# Changes to a nanobody against a BLUF domain-containing protein

The starting design is a 119-residue nanobody (VHH) directed at a BLUF domain-containing protein from Hymenobacter. All structures and outcomes here are computed by a model that predicts structure, and none has been tested in the laboratory. Residues are numbered sequentially along each chain, not by an antibody scheme.

Target: MSYHCIVFVSTATIEFGEAELLKLLTQAWALHQEHGITGMMAYSNGRFLQVLEGSQAAVQSVYNNIAADLRHGKLEKLADGPVPHREFAEWHMGFATPPGSRVQLPGFLPLVNLPAAGQIRQLLHDFLALSEEPVR

Starting design: QVQLQESGGGLVQAGGSLRLSCAASGISISGAILAWYRQTPGKQRERIAIIIASFLIKYVDSVKGRFTISRDDAKNTMYLQMNSLIPEDTAVYYCNLRKFRGGPGEEFWGRGTQVTVSS

Predicted starting complex, target first:
Amino acid sequence: MSYHCIVFVSTATIEFGEAELLKLLTQAWALHQEHGITGMMAYSNGRFLQVLEGSQAAVQSVYNNIAADLRHGKLEKLADGPVPHREFAEWHMGFATPPGSRVQLPGFLPLVNLPAAGQIRQLLHDFLALSEEPVR
Amino acid sequence: QVQLQESGGGLVQAGGSLRLSCAASGISISGAILAWYRQTPGKQRERIAIIIASFLIKYVDSVKGRFTISRDDAKNTMYLQMNSLIPEDTAVYYCNLRKFRGGPGEEFWGRGTQVTVSS
Repeated sequence: MSYHCIVFVSTATIEFGEAELLKLLTQAWALHQEHGITGMMAYSNGRFLQVLEGSQAAVQSVYNNIAADLRHGKLEKLADGPVPHREFAEWHMGFATPPGSRVQLPGFLPLVNLPAAGQIRQLLHDFLALSEEPVR
Repeated sequence: QVQLQESGGGLVQAGGSLRLSCAASGISISGAILAWYRQTPGKQRERIAIIIASFLIKYVDSVKGRFTISRDDAKNTMYLQMNSLIPEDTAVYYCNLRKFRGGPGEEFWGRGTQVTVSS
């Protein structure tokens, strides 16, 4: 196997507006470019979903750095293992946005424009759809 | 060999309750995305509840407030508590498990359990 993937969710400890998310994305892009990491993230209702792809050593190192970030906690992995391909090979990091979002920031992508297919796209769609549900 | 086994279906009077269980074998549900679907004759299978990790839960409008999805990772089992049942809830109910082994992941289905709500 030539690639490793970690997929995880976490809970933000601060409020992230568009400016805070853009700053986070910019920091992530620089780190990921340096370490050969590709991936995608989403933010909904105070929670993050992140997909990291790269070499096993790089992905683990970057994951450990992210896990130590005090701006979120309560991390839960959904995947941690070898993969045959990168799903986001052209993206050192991006932000997936829900359908109908009017966000026009660099690196923010509507779900319909995501390069990934299959279960990763469905996961991102499901995660973001939580922000579109009425509160009960 | 991965298997999902639903149980708890049956016949119930309108206004009644049922608890569906889905026991997994051959795979741990830890880290998995778990969902319940239902299907009536002539219609496509509909996802009615999903749980991502321990805390991200979504329902379709038609079951909100009446149905509750939950998971017990120690017992390797997920549940659907169905309350205030109405005849329109009559369907075959399927559990669904998606687990990523990196990249494309894997998806598994149970064989379904019939729920029939009489008026």

The nanobody sits across the target's strands and a neighbouring helix. In CDR2, A53 and S54 meet target E76, F55 and L56 lie against target V9 and R47, and I52 spans target L78 and L123. I33 in CDR1 and F100 in CDR3 also rest on L123 in the helix. The binder's R98 and its own R47, a framework residue, form salt bridges with target D126.

## Step 1: F100Y

Binder F100 lies against target Q119, I120 and L123. With tyrosine, predicted affinity increases, and the change is carried forward. The ring stays on Q119 and I120, though it leaves L123 in this model. Tyrosine may suit a partly polar site, but no new contact explains the gain.

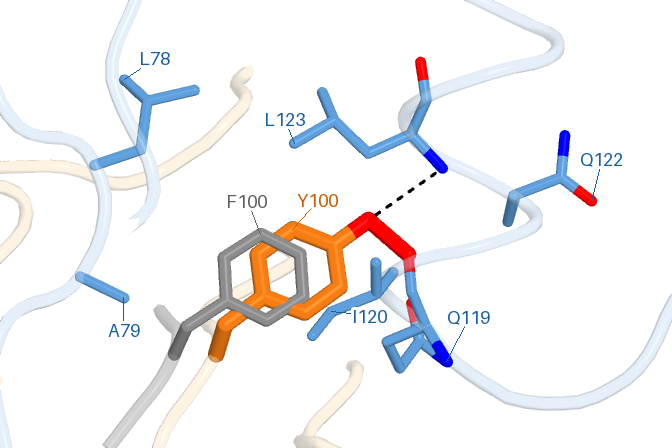
F100Y near target Q119, I120 and L123, with the old side chain in gray, the new one in orange and target residues in blue. The close-ups each come from a single predicted structure, whose polar contacts are dashed; the text goes by what most predictions agree on, which may be fewer bonds.

## Step 2: I52T + A53F + L56E + G103L

Binder I52 contacts target L78, L123 and L130, A53 meets E76, L56 rests on V9, R47 and F127, and G103 grazes H85 and E87. Predicted affinity falls sharply, and the changes are dropped. The model cannot place this variant reliably. Polar groups at two largely hydrophobic contacts, or added bulk at two small positions, could be responsible.

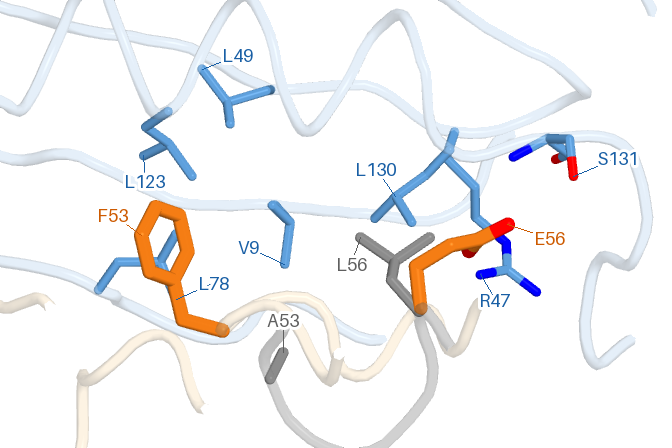
A53F and L56E laid onto the earlier design's pose, near target V9, R47 and L78.

## Step 3: F55L

The ring of binder F55 sits on target V9, R47 and E76. The leucine variant scores below the best design so far and is set aside. L55 touches V9 and S10 and makes a backbone hydrogen bond to target R47. It probably gives up the ring's broad contact without offering the charged neighbours a polar side chain in return.

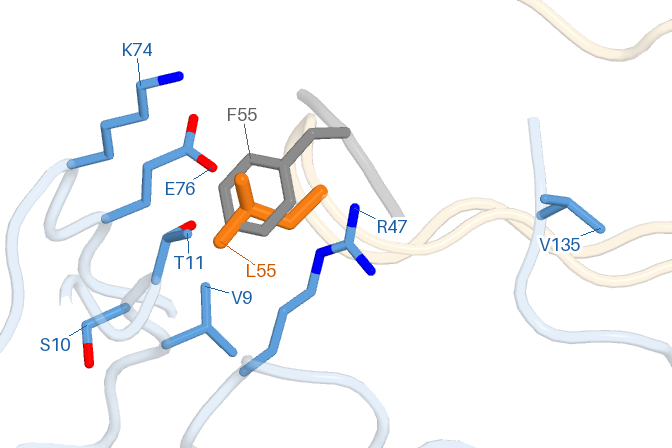
F55L among target V9, S10, R47 and E76.

## Step 4: F55Y

This change adds a hydroxyl to the same ring, which touches target V9, R47 and E76. Predicted affinity is essentially unchanged, so F55 stays. Y55 keeps R47 and E76, leaves V9 and hydrogen-bonds to the backbone of target K74. The gain and loss may cancel.

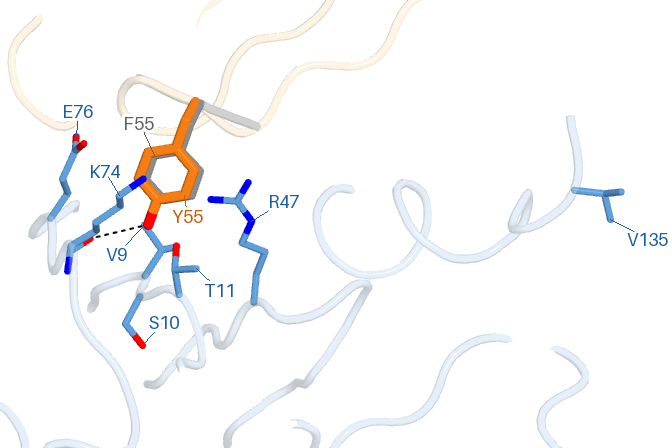
F55Y beside target R47, K74 and E76.

## Step 5: S54R

Binder S54 hydrogen-bonds to target E76 through both backbone and side chain. Arginine lowers predicted affinity and is not kept. The backbone bond survives, but R54 only leans on E76, forming no salt bridge, and binder F55 loses V9 and E76. A short hydroxyl seems to fit here better than a long side chain of opposite charge to the glutamate.

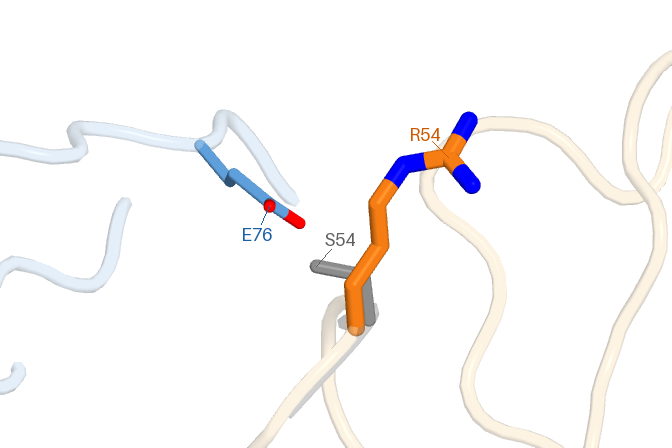
S54R next to target E76.

## Step 6: G31R + I57T + P104I + G105A

All four binder residues make only glancing contact: G31 with target K77 and L78, I57 with L130, and P104 and G105 with Q119. Predicted affinity rises, and this variant becomes the best design so far. R31 lies along K77 and L78 despite sharing the lysine's charge, and the backbone of A105 hydrogen-bonds to Q119. T57 has no stable contact, and I104 remains marginal. The new contacts at 31 and 105 are plausible contributors, but neither is tested alone.

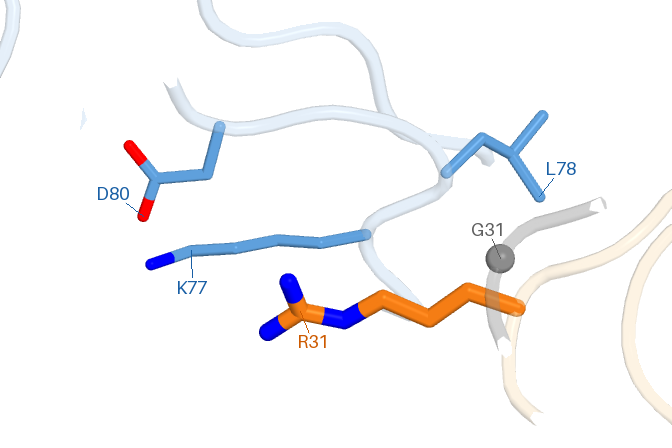
G31R near target K77, L78 and D80.

## Step 7: R98L

Binder R98 forms a salt bridge with target D126. Predicted affinity decreases with leucine, and arginine is retained. L98 rests on Q119 and binder Y100 gains target A79, but the salt bridge is gone. A shorter, nonpolar side chain appears poorly matched to this polar part of the helix.

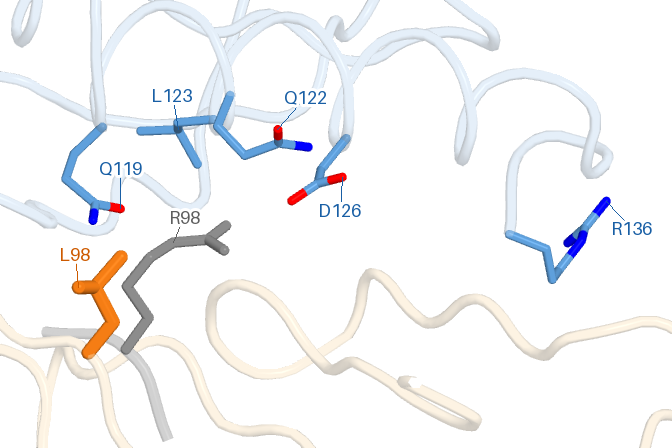
R98L beside target Q119, Q122 and D126.

## Step 8: S54L + L56F + R98A + Y100Q

Binder S54 bonds to target E76, L56 touches V9, R47 and F127, and R98 pairs with D126. Y100 now covers I120 and L123 and hydrogen-bonds to the backbone of Q119. The variant scores far below the best design so far and is discarded. No dependable binding mode emerges. Removing a hydroxyl, a charge and an aromatic ring together probably weakens several parts of the interface at once.

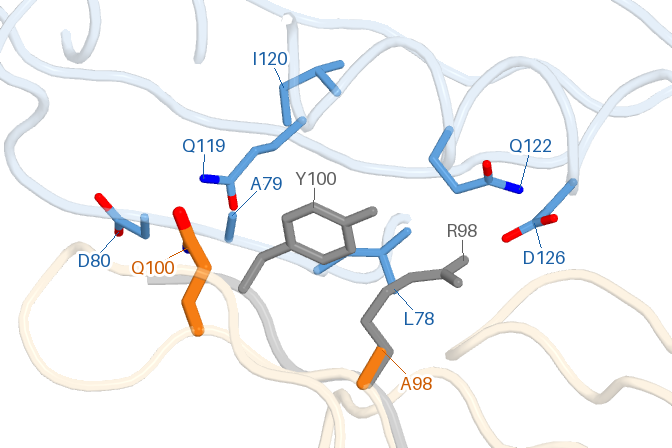
Y100Q and R98A laid onto the earlier design's pose, near target Q119, I120 and D126.

## Step 9: I50A

Binder I50 rests on target D126 and L130. With alanine, predicted affinity holds about level, and I50 is kept. A50 hardly reaches D126 and the nanobody shifts. Binder R47 settles against Q122 and D126 and L56 reaches E132, while R31 loses K77 and I52 loses L78. The rearrangement may compensate for the smaller side chain.

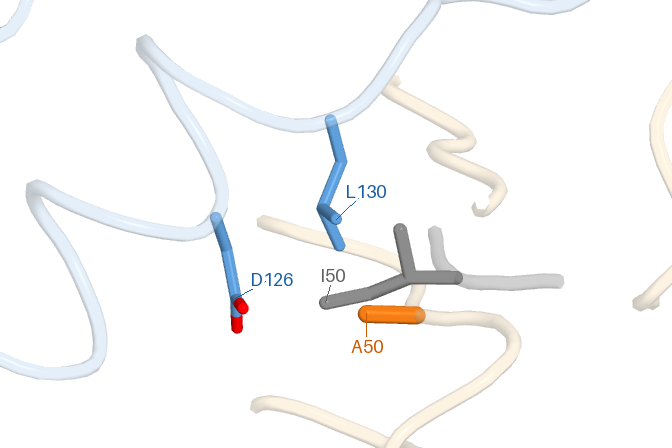
I50A near target D126 and L130.

## Step 10: S30D + I33V + G103A

Binder S30 has no lasting target contact, I33 touches L123, and G103 brushes C5, V83, Q119 and I120. Predicted affinity increases, and all three changes are carried forward. D30 still has no partner, V33 meets both L78 and L123, and A103 fits against E87 and I120. Elsewhere, binder L56 gains E132, K58 gains F127, and Y59 pairs backbone to backbone with S131. Small nonpolar side chains may let the nanobody seat more closely, though the credit cannot be divided.

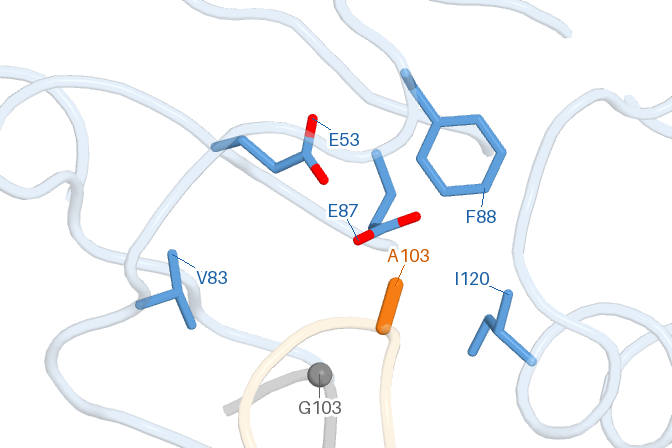
G103A near target V83, E87 and I120.

## Step 11: I52N + R98V + Y100F + R101K

Binder I52 covers target L78 and L123, and R98 now lies against Q122. Y100 contacts Q119, I120 and L123, while R101 skims A79, P82 and V83. Predicted affinity decreases greatly, and the set is rejected. The placement is too uncertain to read contacts from. An amide between the target leucines and the loss of R98 are plausible causes, and returning to F100 also undoes step 1.

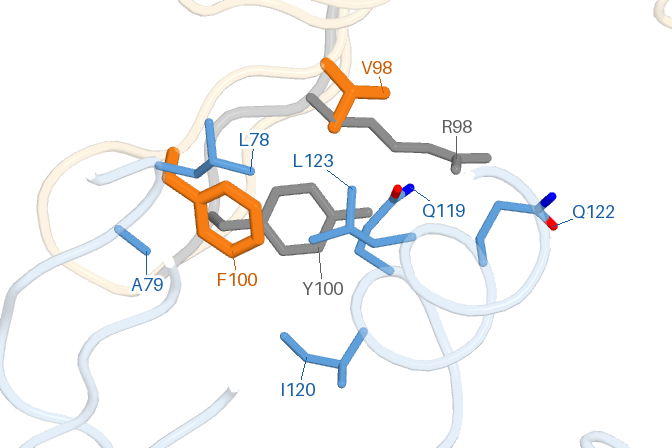
Y100F and R98V near target Q119, I120, Q122 and L123.

## Step 12: A53H + A103W + A105L

These binder alanines touch the target at E76 (A53), E87 and I120 (A103), and Q119 (A105). The variant scores far below the best design so far and is not adopted. Yet H53 adds hydrogen bonds to E76 and the K77 backbone, W103 spreads over C5, V83, P84 and H85, and L105 keeps Q119. Meanwhile binder V33 loses L123, and Y100 loses its hydrogen bond to Q119. The added bulk may unseat these central contacts, so a broader footprint need not mean a better one.

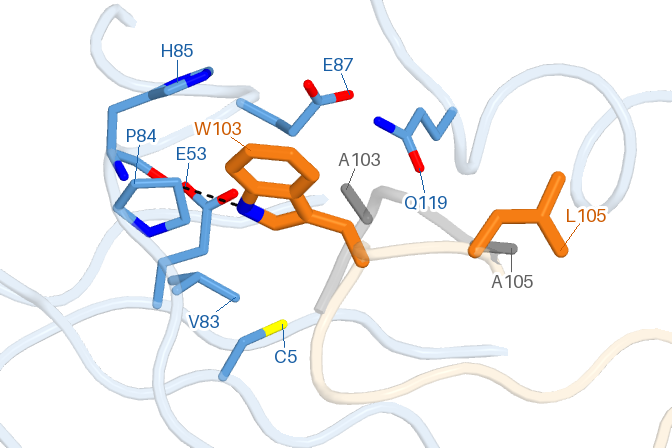
A103W and A105L near target V83, H85, E87 and Q119.

## Step 13: S54G

Glycine removes the binder side chain that hydrogen-bonds to target E76. Predicted affinity falls, so serine remains. As with arginine, the backbone bond persists and the side-chain bond does not. Since both a larger and a smaller residue do worse, the hydroxyl itself probably matters.

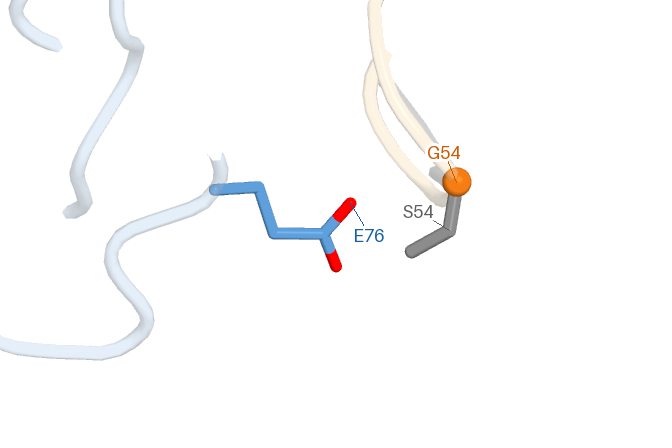
S54G beside target E76.

## Step 14: R31K + I50V + L56E + G102Y

Binder R31 lies on target K77 and L78, I50 on D126, and L56 on R47, F127 and E132. G102 only grazes C5, V7, A79 and V83. A steep fall in predicted affinity follows, and the changes are dropped. E56 forms a salt bridge with target R47, V50 adds L130 and Y102 reaches P82. However, K31 draws away from its partners, binder I52 loses L78 and A103 loses E87. L56E also appears in step 2, suggesting that a charge beside target F127 is costly, but neither step isolates it.

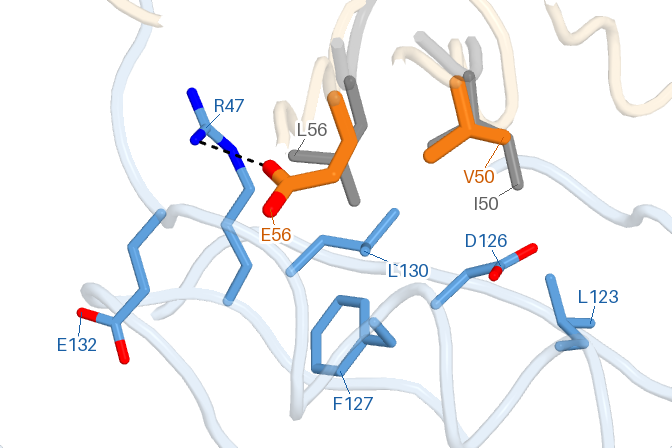
L56E and I50V near target R47, D126, F127 and L130.

## Step 15: R31G + L56G + E107Q

Binder R31 contacts target K77 and L78, L56 contacts R47, F127 and E132, and E107 has no consistent partner. Predicted affinity decreases, leaving the best design so far in place. Both glycines make only faint contact, and Q107 remains unengaged. Binder V33 loses L123, and I52 moves from L78 and L123 to D126 and L130. Stripping the two side chains may let the nanobody slide off the leucine patch.

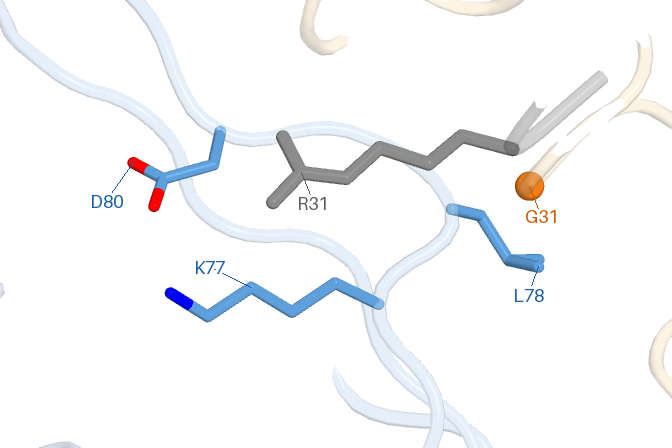
R31G near target K77 and L78.

## Step 16: K58I

Binder K58 runs along target F127, L130 and S131 and hydrogen-bonds to the F127 backbone. The isoleucine variant scores below the best design so far, and lysine stays. I58 touches D126 and L130 but cannot make that bond, and binder Y59 loses its backbone pairing with S131. The end of the target helix seems to favor a long side chain with a polar tip.

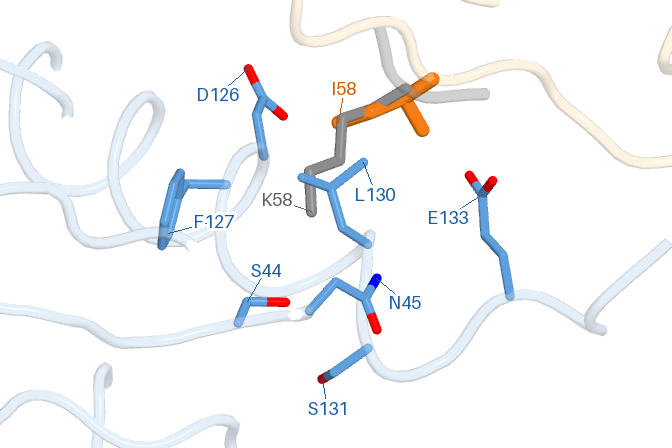
K58I near target D126, F127, L130 and S131.

## Step 17: R98K

In the best design so far, binder R98 lies against target Q122. Predicted affinity falls with lysine, which is not kept. K98 scarcely reaches Q119 or Q122, and binder V33, L56 and K58 each lose a contact. Together with R98L, this suggests that arginine's reach and flat guanidinium group matter, and that positive charge alone is not enough.

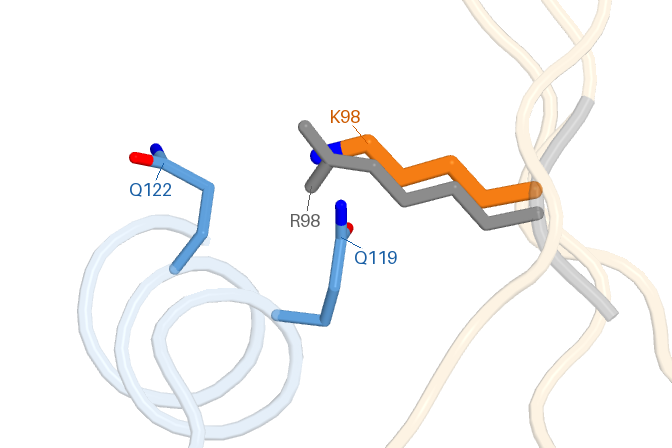
R98K near target Q119 and Q122.

## Step 18: F55D

Aspartate replaces the binder ring that rests on target V9, R47 and E76. Predicted affinity rises, and the change is kept. D55 forms salt bridges with target R47 and K74, which apparently outweigh the lost ring and the nearby negative charge of E76. Leucine and tyrosine could not pair with these basic residues in this way.

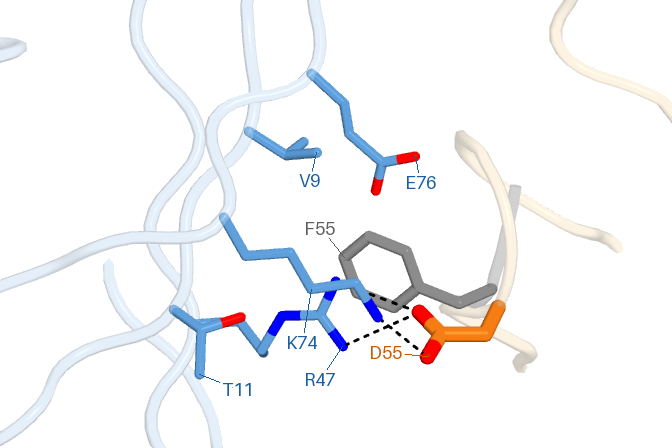
F55D among target R47, K74 and E76.

## The final design

The step 18 design is the best overall, with a confidently modelled interface and a predicted affinity far above the start. It carries S30D + G31R + I33V + F55D + I57T + F100Y + G103A + P104I + G105A.

Final design: QVQLQESGGGLVQAGGSLRLSCAASGISIDRAVLAWYRQTPGKQRERIAIIIASDLTKYVDSVKGRFTISRDDAKNTMYLQMNSLIPEDTAVYYCNLRKYRGAIAEEFWGRGTQVTVSS

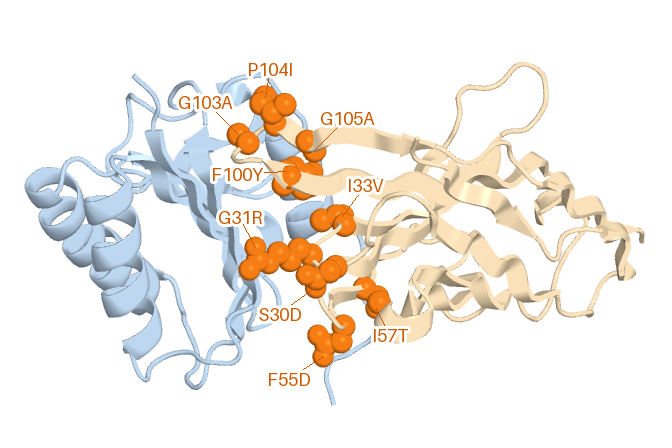
The whole final complex, with the target in pale blue, the binder in pale orange and the side chains that differ from the start as orange spheres.

## What the predictions favor

Changes made singly give the clearest guidance. On the target's strand side, the predictions favor serine at binder 54 to bond with E76, and aspartate at 55 to pair with R47 and K74. Along the helix, they favor tyrosine at binder 100 on Q119, I120 and L123, arginine at 98, and lysine at 58 by the F127 backbone. Binder R47 supplies the final salt bridge to D126 but is never varied, and position 50 tolerates alanine.

Combined changes suggest, less firmly, that target L78, L123 and F127 want aliphatic side chains at binder 33, 52 and 56. They also point to arginine at binder 31, along target K77 and L78, and to alanine at 53, 103 and 105.

The predictions disfavor polar replacements at binder 52 and 56, bulky residues at the alanine positions, and shorter side chains at 58 and 98. Extra contacts at the rim are not expected to help when they come at the cost of the hold on target L78 and L123.